The starting design is a minibinder of 82 residues that lays its third strand alongside a strand of its target, an antibiotic biosynthesis monooxygenase from Hyphomicrobiales. The target sequence may represent one domain of that protein.

Target sequence: MRPFAVAVRFVLHAGQSAEFEPLIRQQAAQSLAEPGCLVFEIWQDPTRADEIFLWEVYESPEAFETHLKSDHFQRFDASVGGLVRTKSVETWNTALSFDRPESSETPDSDRSLS

Starting design: NGESLEEFTERVVRIIRERLSGLDLKVTSSITPSAIEIDVLNLKTGFRIHKTVYRENFTDEEIKELLEDVLEEVIRKFRESQ

The two are predicted to dock like this:
């Protein structure tokens, strides 16, 4: 596994976070259903209500490419164009440390959570 | 009526290359009906920023203003990443 991290920041048009939120929540759920998506978190600060930050980790750079080509991502990306002023994606290709599940002897029955 | 969005975007890319000339960067851009994208990769470190400016519901002048904000942020982020 070669963890590949992605930091995303959306700057929304003023007052659009309420409309954006259900779309990004659906996108997060669909992304986490991908075998190669390990982390997909949505963050917001109250003092910056029109910014949404995503922290994503994939098993590999190839897993991130698969995510970008997915139908659900392309539909999401197209649907938010009127709500978003700018989107910033920063990628990080080398993990100096990344915590793996310690319970390797038990089945990975809960893969849907990562 | 001065610069087209394409010409303006190309100028933004040139400014990025000039202002960050001390870094080994690959800078590319693309324009589609829905978005303008600028991708900047530090070839030595692998640090990458991909910026998307969405065109829906914006005039060309508004898009140029957003691209100026992108330019400033890209310059700052790459300087900070060193």
């Amino acid at each position: 596994m070669r963890p590949f991290a992605v930091a995303v920041r959306f700057v929304l048009h003023a007052g659009q976070s309420a409309e954006f939120e259900p779309l990004i929540r659906q996108q997060a759920a669909q992304s986490l259903a991908e075998p190669g998506c390990l982390v997909f978190e949505i963050w917001q600060d109250p003092t910056r209500a029109d910014e949404i930050f995503l922290w994503e980790v994939y098993e590999s750079p190839e897993a991130f490419e698969t995510h970008l080509k997915s139908d659900h991502f392309q539909r999401f990306d197209a649907s938010v164009g009127g709500l978003v002023r700018t989107k910033s994606v920063e990628t990080w290709n080398t993990a100096l440390s990344f915590d793996r599940p310690e319970s390797s002897e038990t089945p990975d029955s809960d893969r849907s959570l990562s | 009526n001065g610069e087209s969005l394409e010409e303006f975007t190309e100028r933004v890319v040139r400014i990025i290359r000039e202002r960050l000339s001390g870094l080994d960067l690959k800078v590319t851009s693309s324009i589609t009906p829905s978005a303008i994208e600028i991708d900047v990769l530090n070839l030595k470190t692998g640090f990458r920023i991909h910026k998307t400016v969405y065109r829906e519901n914006f005039t060309d002048e508004e898009i140029k203003e957003l691209l100026e904000d992108v330019l400033e942020e890209v310059i700052r982020k790459f300087r900070e990443s060193q």

All structures and outcomes here are model predictions, and experiments could tell a different story.

Binder residues R48, H50 and T52 form backbone hydrogen bonds with the target's T91, V89 and K87, joining the strands edge to edge. At one end of this pairing, binder F47 rests on target E90 and W92. At the other, binder Y54 lies against target G81 and V84 and hydrogen-bonds to D77, while the following loop reaches target G82, H13 and R85. The binder's second helix adds salt bridges, from E73 to target R9 and from K77 to target E90. Each design is compared with the template, the best design so far.

The first design is F47Y+V53N. F47 packs against target E90 and W92, while V53 only grazes target R85 and T86. The pair is predicted to be neutral, and the template stays. Y47 keeps the packing and gains a hydrogen bond to E90, and N53 is as peripheral as the valine. However, binder E73 loses its salt bridge to target R9, so a gain and a loss may be cancelling.

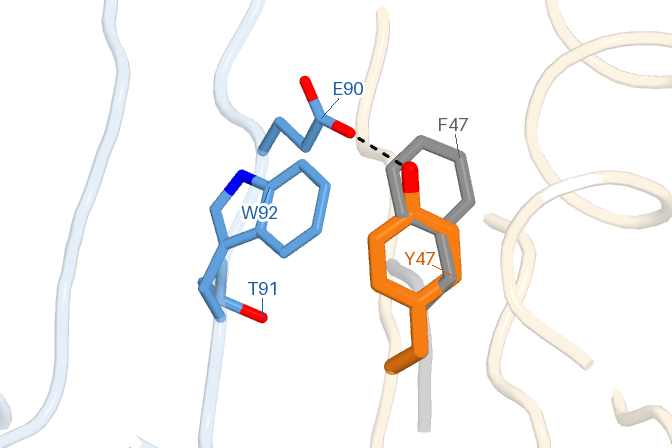
F47Y beside target E90, T91 and W92, with the old side chain gray, the new one orange and the target's residues blue. These views use one predicted model apiece and draw its polar contacts as dashes; the text goes by what most predictions agree on, which may be fewer bonds.

F58S changes the loop after the binder's third strand, where the phenylalanine lies against target H13 and R85. Computed binding goes up sharply, and this design becomes the template. S58 itself hardly reaches H13, but its neighbours engage: binder E56 makes a backbone hydrogen bond to H13, and binder N57 packs on H13 and hydrogen-bonds to the backbone of target G82. The bulky ring was probably keeping the loop from settling onto the target.

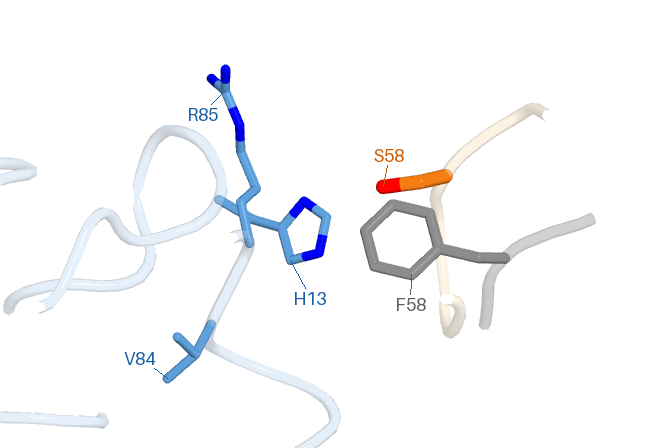
F58S with target H13, V84 and R85.

Y54R replaces a tyrosine that covers target G81, V84, R85 and T86 and pairs with the R85 backbone. The design ranks far lower and is dropped. R54 retains the backbone pairing and adds a hydrogen bond to the G81 backbone, but it no longer packs on T86, and binder E56 comes off target G82. A flexible, charged side chain seems a poor cover for this partly nonpolar patch, particularly with target R85 and K87 nearby.

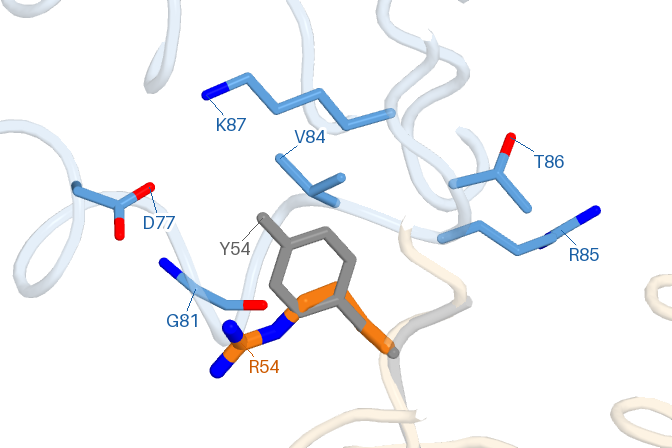
Y54R among target D77, G81, V84, R85, T86 and K87.

In R48F+E56S, the outgoing arginine only skims target V89, E90 and T91 in the current template. The glutamate packs on target G82 and bonds to H13 through the backbone. Computed binding is about level, so neither swap is kept. F48 packs on T91 and pairs with its backbone, and binder H50 and T52 gain packing on target V89 and K87. S56, though, all but lets go of the target. A snugger strand may be offsetting a looser loop.

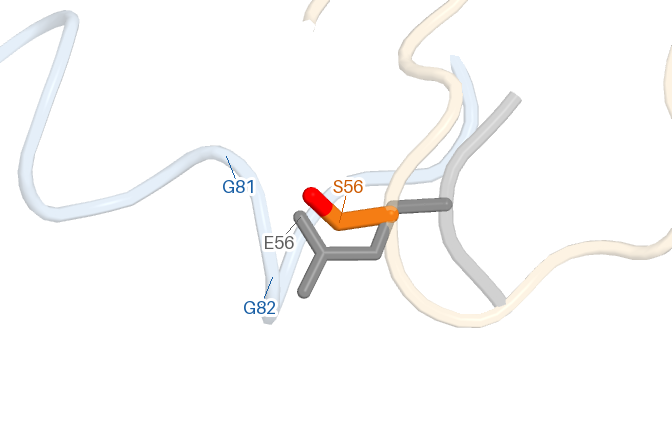
E56S near target G81 and G82.

H50N+Y54R+E56F alters the histidine paired with the backbone of target V89, the tyrosine over the G81 to T86 patch, and the glutamate against H13 and G82. The modelled interface deteriorates badly, and the template is unchanged. No reliable pose emerges, so there are no new contacts to read. Y54R is already very costly alone and could account for much of this, while the effect of H50N remains unknown.

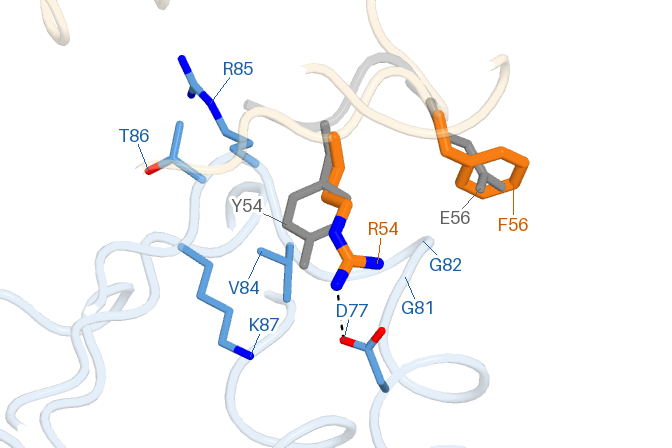
Y54R and E56F with target D77, G81, G82, V84, R85, T86 and K87.

E56F is next tried alone, again replacing the glutamate that touches target H13 and G82. It is predicted to be deleterious and is not carried forward. F56 keeps the backbone bond to H13 and packs on both G81 and G82, so the contacts do not explain the decline. One possibility is that a large hydrophobic ring is poorly accommodated in this loop.

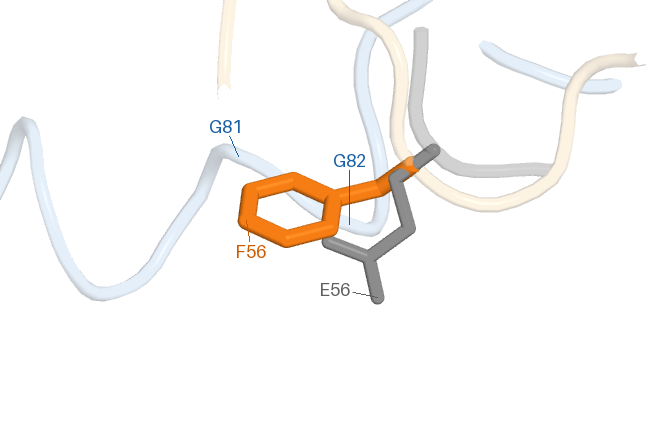
E56F next to target G81 and G82.

Y54I+L66R changes residues that share part of the target's surface: Y54 spans G81, V84, R85 and T86, and L66 reaches R85 and T86 from the binder's second helix. Computed binding goes down steeply, and both swaps are discarded. The binder's placement becomes uncertain. Isoleucine may fit the patch poorly, or arginine may be repelled by target R85, but this design cannot separate the two.

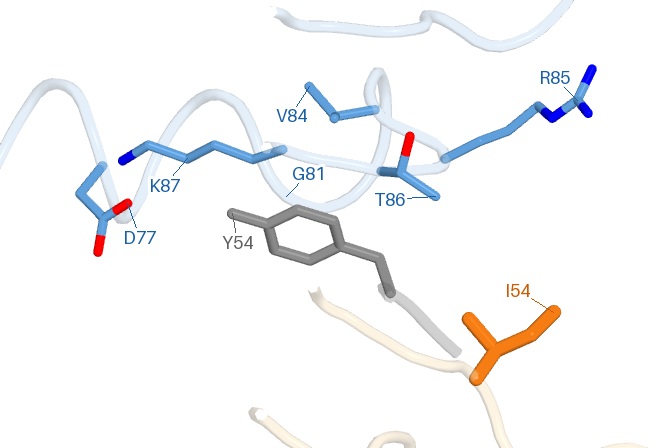
Y54I, laid onto the earlier design's pose, with target D77, G81, V84, R85, T86 and K87.

F47V shrinks a side chain that, in this template, only brushes target E90, T91 and W92. The design ranks about the same, and the phenylalanine stays. V47 has no lasting contact with the target, which suggests that the ring contributes little in this pose.

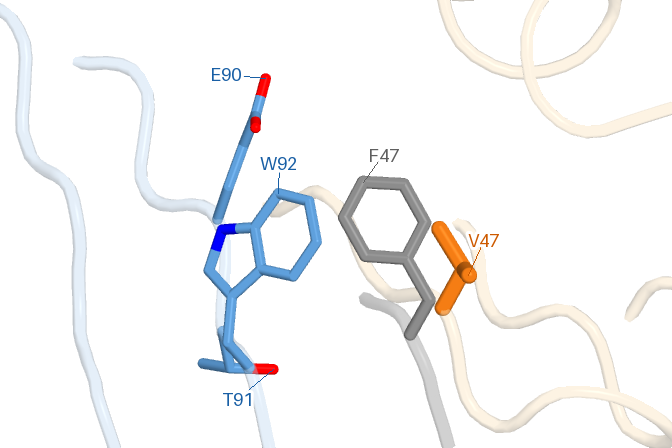
F47V with target E90, T91 and W92.

K51R keeps a positive charge in the middle of the paired strand. The lysine packs on target S88 and hydrogen-bonds to it, but also sits close to the like-charged target R9. This conservative swap is predicted to be strongly deleterious and is rejected. R51 keeps the S88 contacts and adds a hydrogen bond to the target's V89 backbone and a salt bridge to E90. These apparent gains leave the result unexplained, though a bulkier cation may be hard to fit in the neighbourhood of R9.

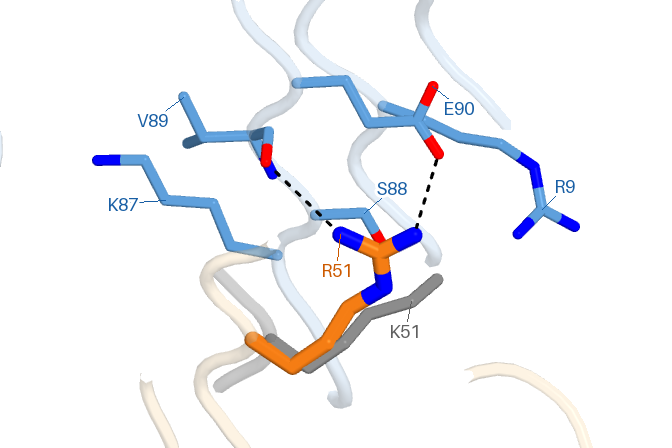
K51R among target R9, K87, S88, V89 and E90.

G46R+Y54L replaces a glycine that just reaches target N93, along with the tyrosine over G81, V84, R85 and T86. The design ranks far below the template and is set aside. It has no dependable pose, and either swap could be responsible. Glycine can adopt backbone angles that arginine cannot easily take, while leucine offers less surface than tyrosine.

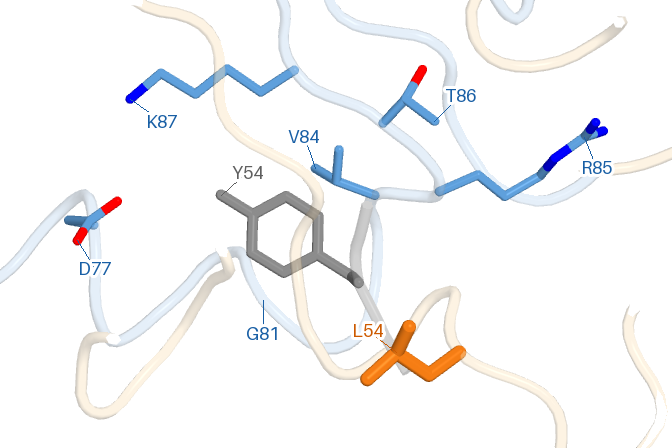
Y54L, laid onto the earlier design's pose, with target D77, G81, V84, R85, T86 and K87.

F47Y+K51E combines swaps at the phenylalanine lightly touching target E90, T91 and W92 and at the lysine bonded to target S88 near R9. The modelled interface improves, and both swaps enter the template. Y47 packs on E90 and W92 and hydrogen-bonds to E90. E51 preserves the S88 contacts without placing a positive charge by R9, and binder E73 is no longer close to the like-charged target E90. Relief of repulsion is a plausible reason, consistent with the poor showing of arginine at 51. Neither swap is tested alone, however, so the credit belongs to the pair.

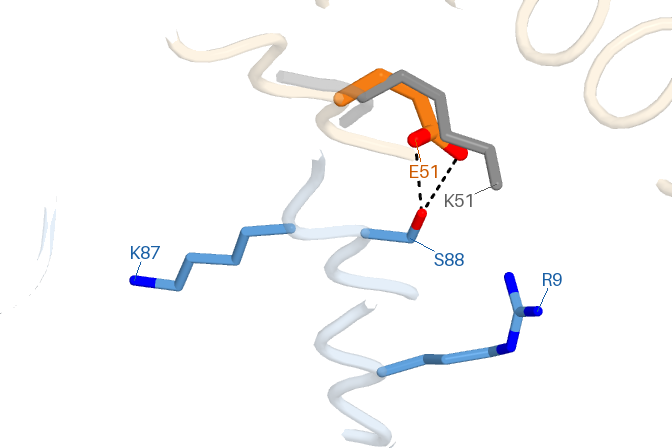
K51E with target R9, K87 and S88.

E56K reverses the charge of the loop residue that packs on target G82 and makes the backbone bond to H13. Computed binding hardly moves, and the template keeps its glutamate. K56 makes the same contacts, suggesting that the backbone's position matters more here than the sign of the charge.

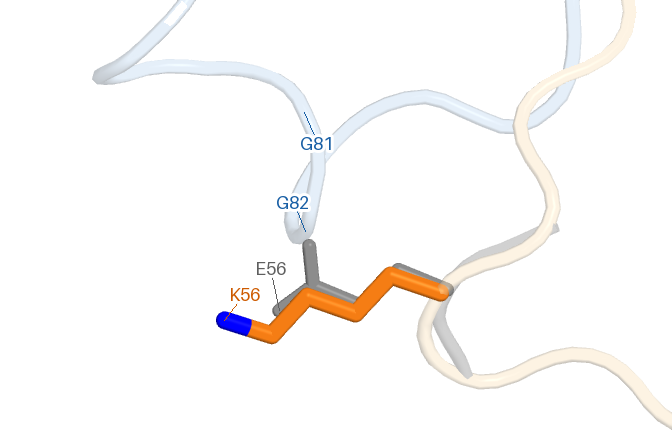
E56K near target G81 and G82.

F8V+L23I+A35V changes the binder's first helix, a loop and its second strand, at residues with no steady contact with the target. The combination is predicted to be beneficial and becomes the template. The new side chains also stay clear of the target. Elsewhere, binder K77 gains packing on target E90, and binder Y54 loses a hydrogen bond to target D77. These shifts do not clearly explain the gain. A change in the binder's own packing may be involved, but no individual swap can be credited.

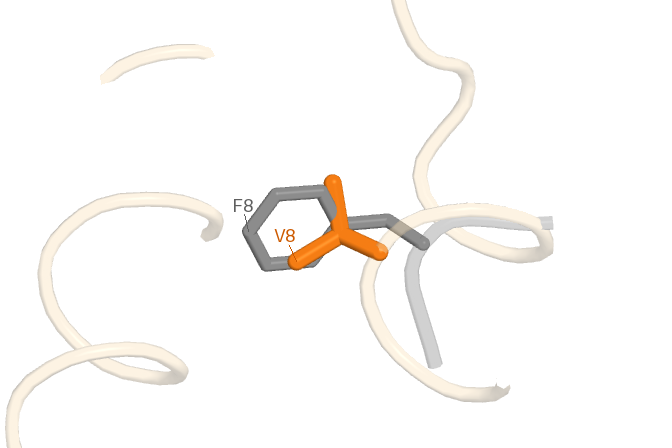
F8V, with no target residue close enough to be drawn.

R48Q+L66R replaces the arginine paired with the backbone of target T91 and the leucine resting on target R85 and T86. Computed binding goes down, so the template stands. Q48 maintains the backbone bond, whereas R66 loses T86 and brings its positive charge up against R85. That repulsion is the likelier cause, and it would also fit the decline with Y54I+L66R, although L66R is never isolated.

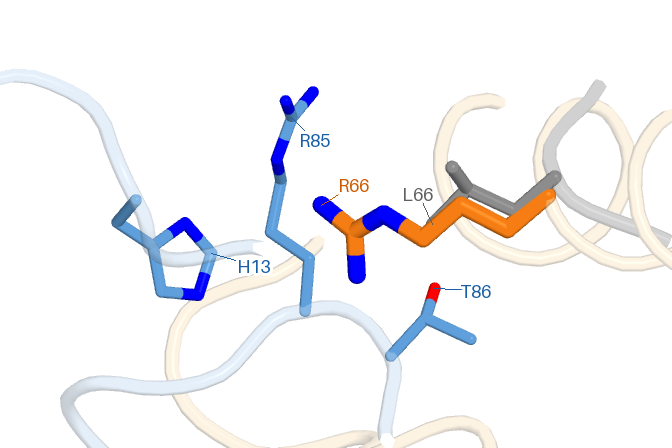
L66R with target H13, R85 and T86.

Y54L now comes alone, replacing a tyrosine that packs on target G81, V84, R85, T86 and K87 and pairs with the R85 backbone. The swap is predicted to be neutral and is not adopted. L54 gives up packing on R85 and K87 but holds G81, V84, T86 and the backbone bond. Nonpolar coverage appears sufficient, even without a ring. This casts suspicion on G46R in the earlier pairing, though the template has changed since then.

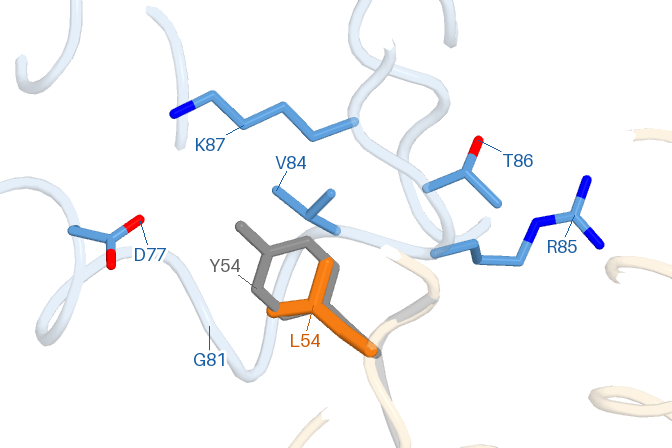
Y54L among target D77, G81, V84, R85, T86 and K87.

E56K is tried on the updated template, where the glutamate still contacts target H13 and G82. The design ranks level with the template, and E56 is retained. Lysine again reproduces the backbone bond and the packing, supporting the idea that this position accepts either charge.

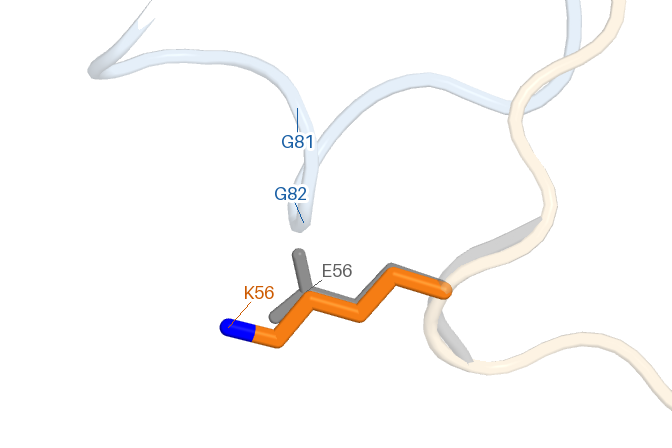
E56K beside target G81 and G82.

The best design overall is the template carrying F8V+L23I+A35V+F47Y+K51E+F58S. It ranks far higher than the start, and its interface is predicted with confidence.

Final design: NGESLEEVTERVVRIIRERLSGIDLKVTSSITPSVIEIDVLNLKTGYRIHETVYRENSTDEEIKELLEDVLEEVIRKFRESQ

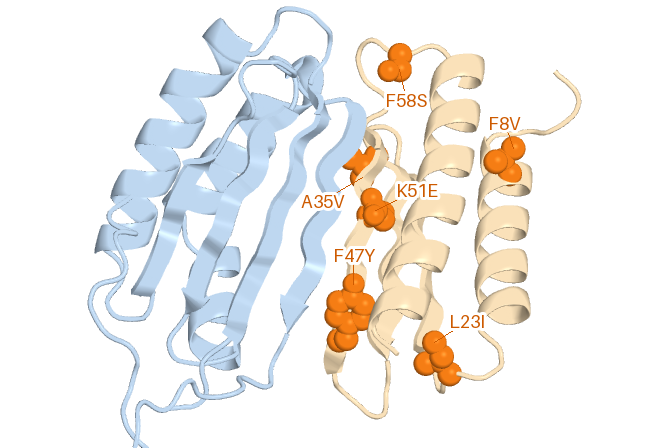
The whole final complex, with the target pale blue, the binder pale orange and the side chains that differ from the start as orange spheres.

For this target, the predictions favor a binder strand that pairs through positions 48, 50, 52 and 54 with the backbone of target T91, V89, K87 and R85. Position 54 needs a largely nonpolar side chain over target G81, V84 and T86, with tyrosine and leucine faring alike. The following loop does best with a small residue such as serine at 58, which seems to let residues 56 and 57 meet target H13 and G82. A long polar side chain of either charge suits position 56.

Further along the strand, the favored combination is glutamate at 51, against target S88, with tyrosine at 47, against E90 and W92. The second helix supports the pairing with leucine at 66 on target R85 and T86, an acid at 73 facing R9 and a base at 77 facing E90. The predictions argue against phenylalanine at 56 or 58 and arginine at 51 or 54. They also disfavor arginine at 46 or 66 and isoleucine at 54, with less certainty because those appear only alongside other swaps.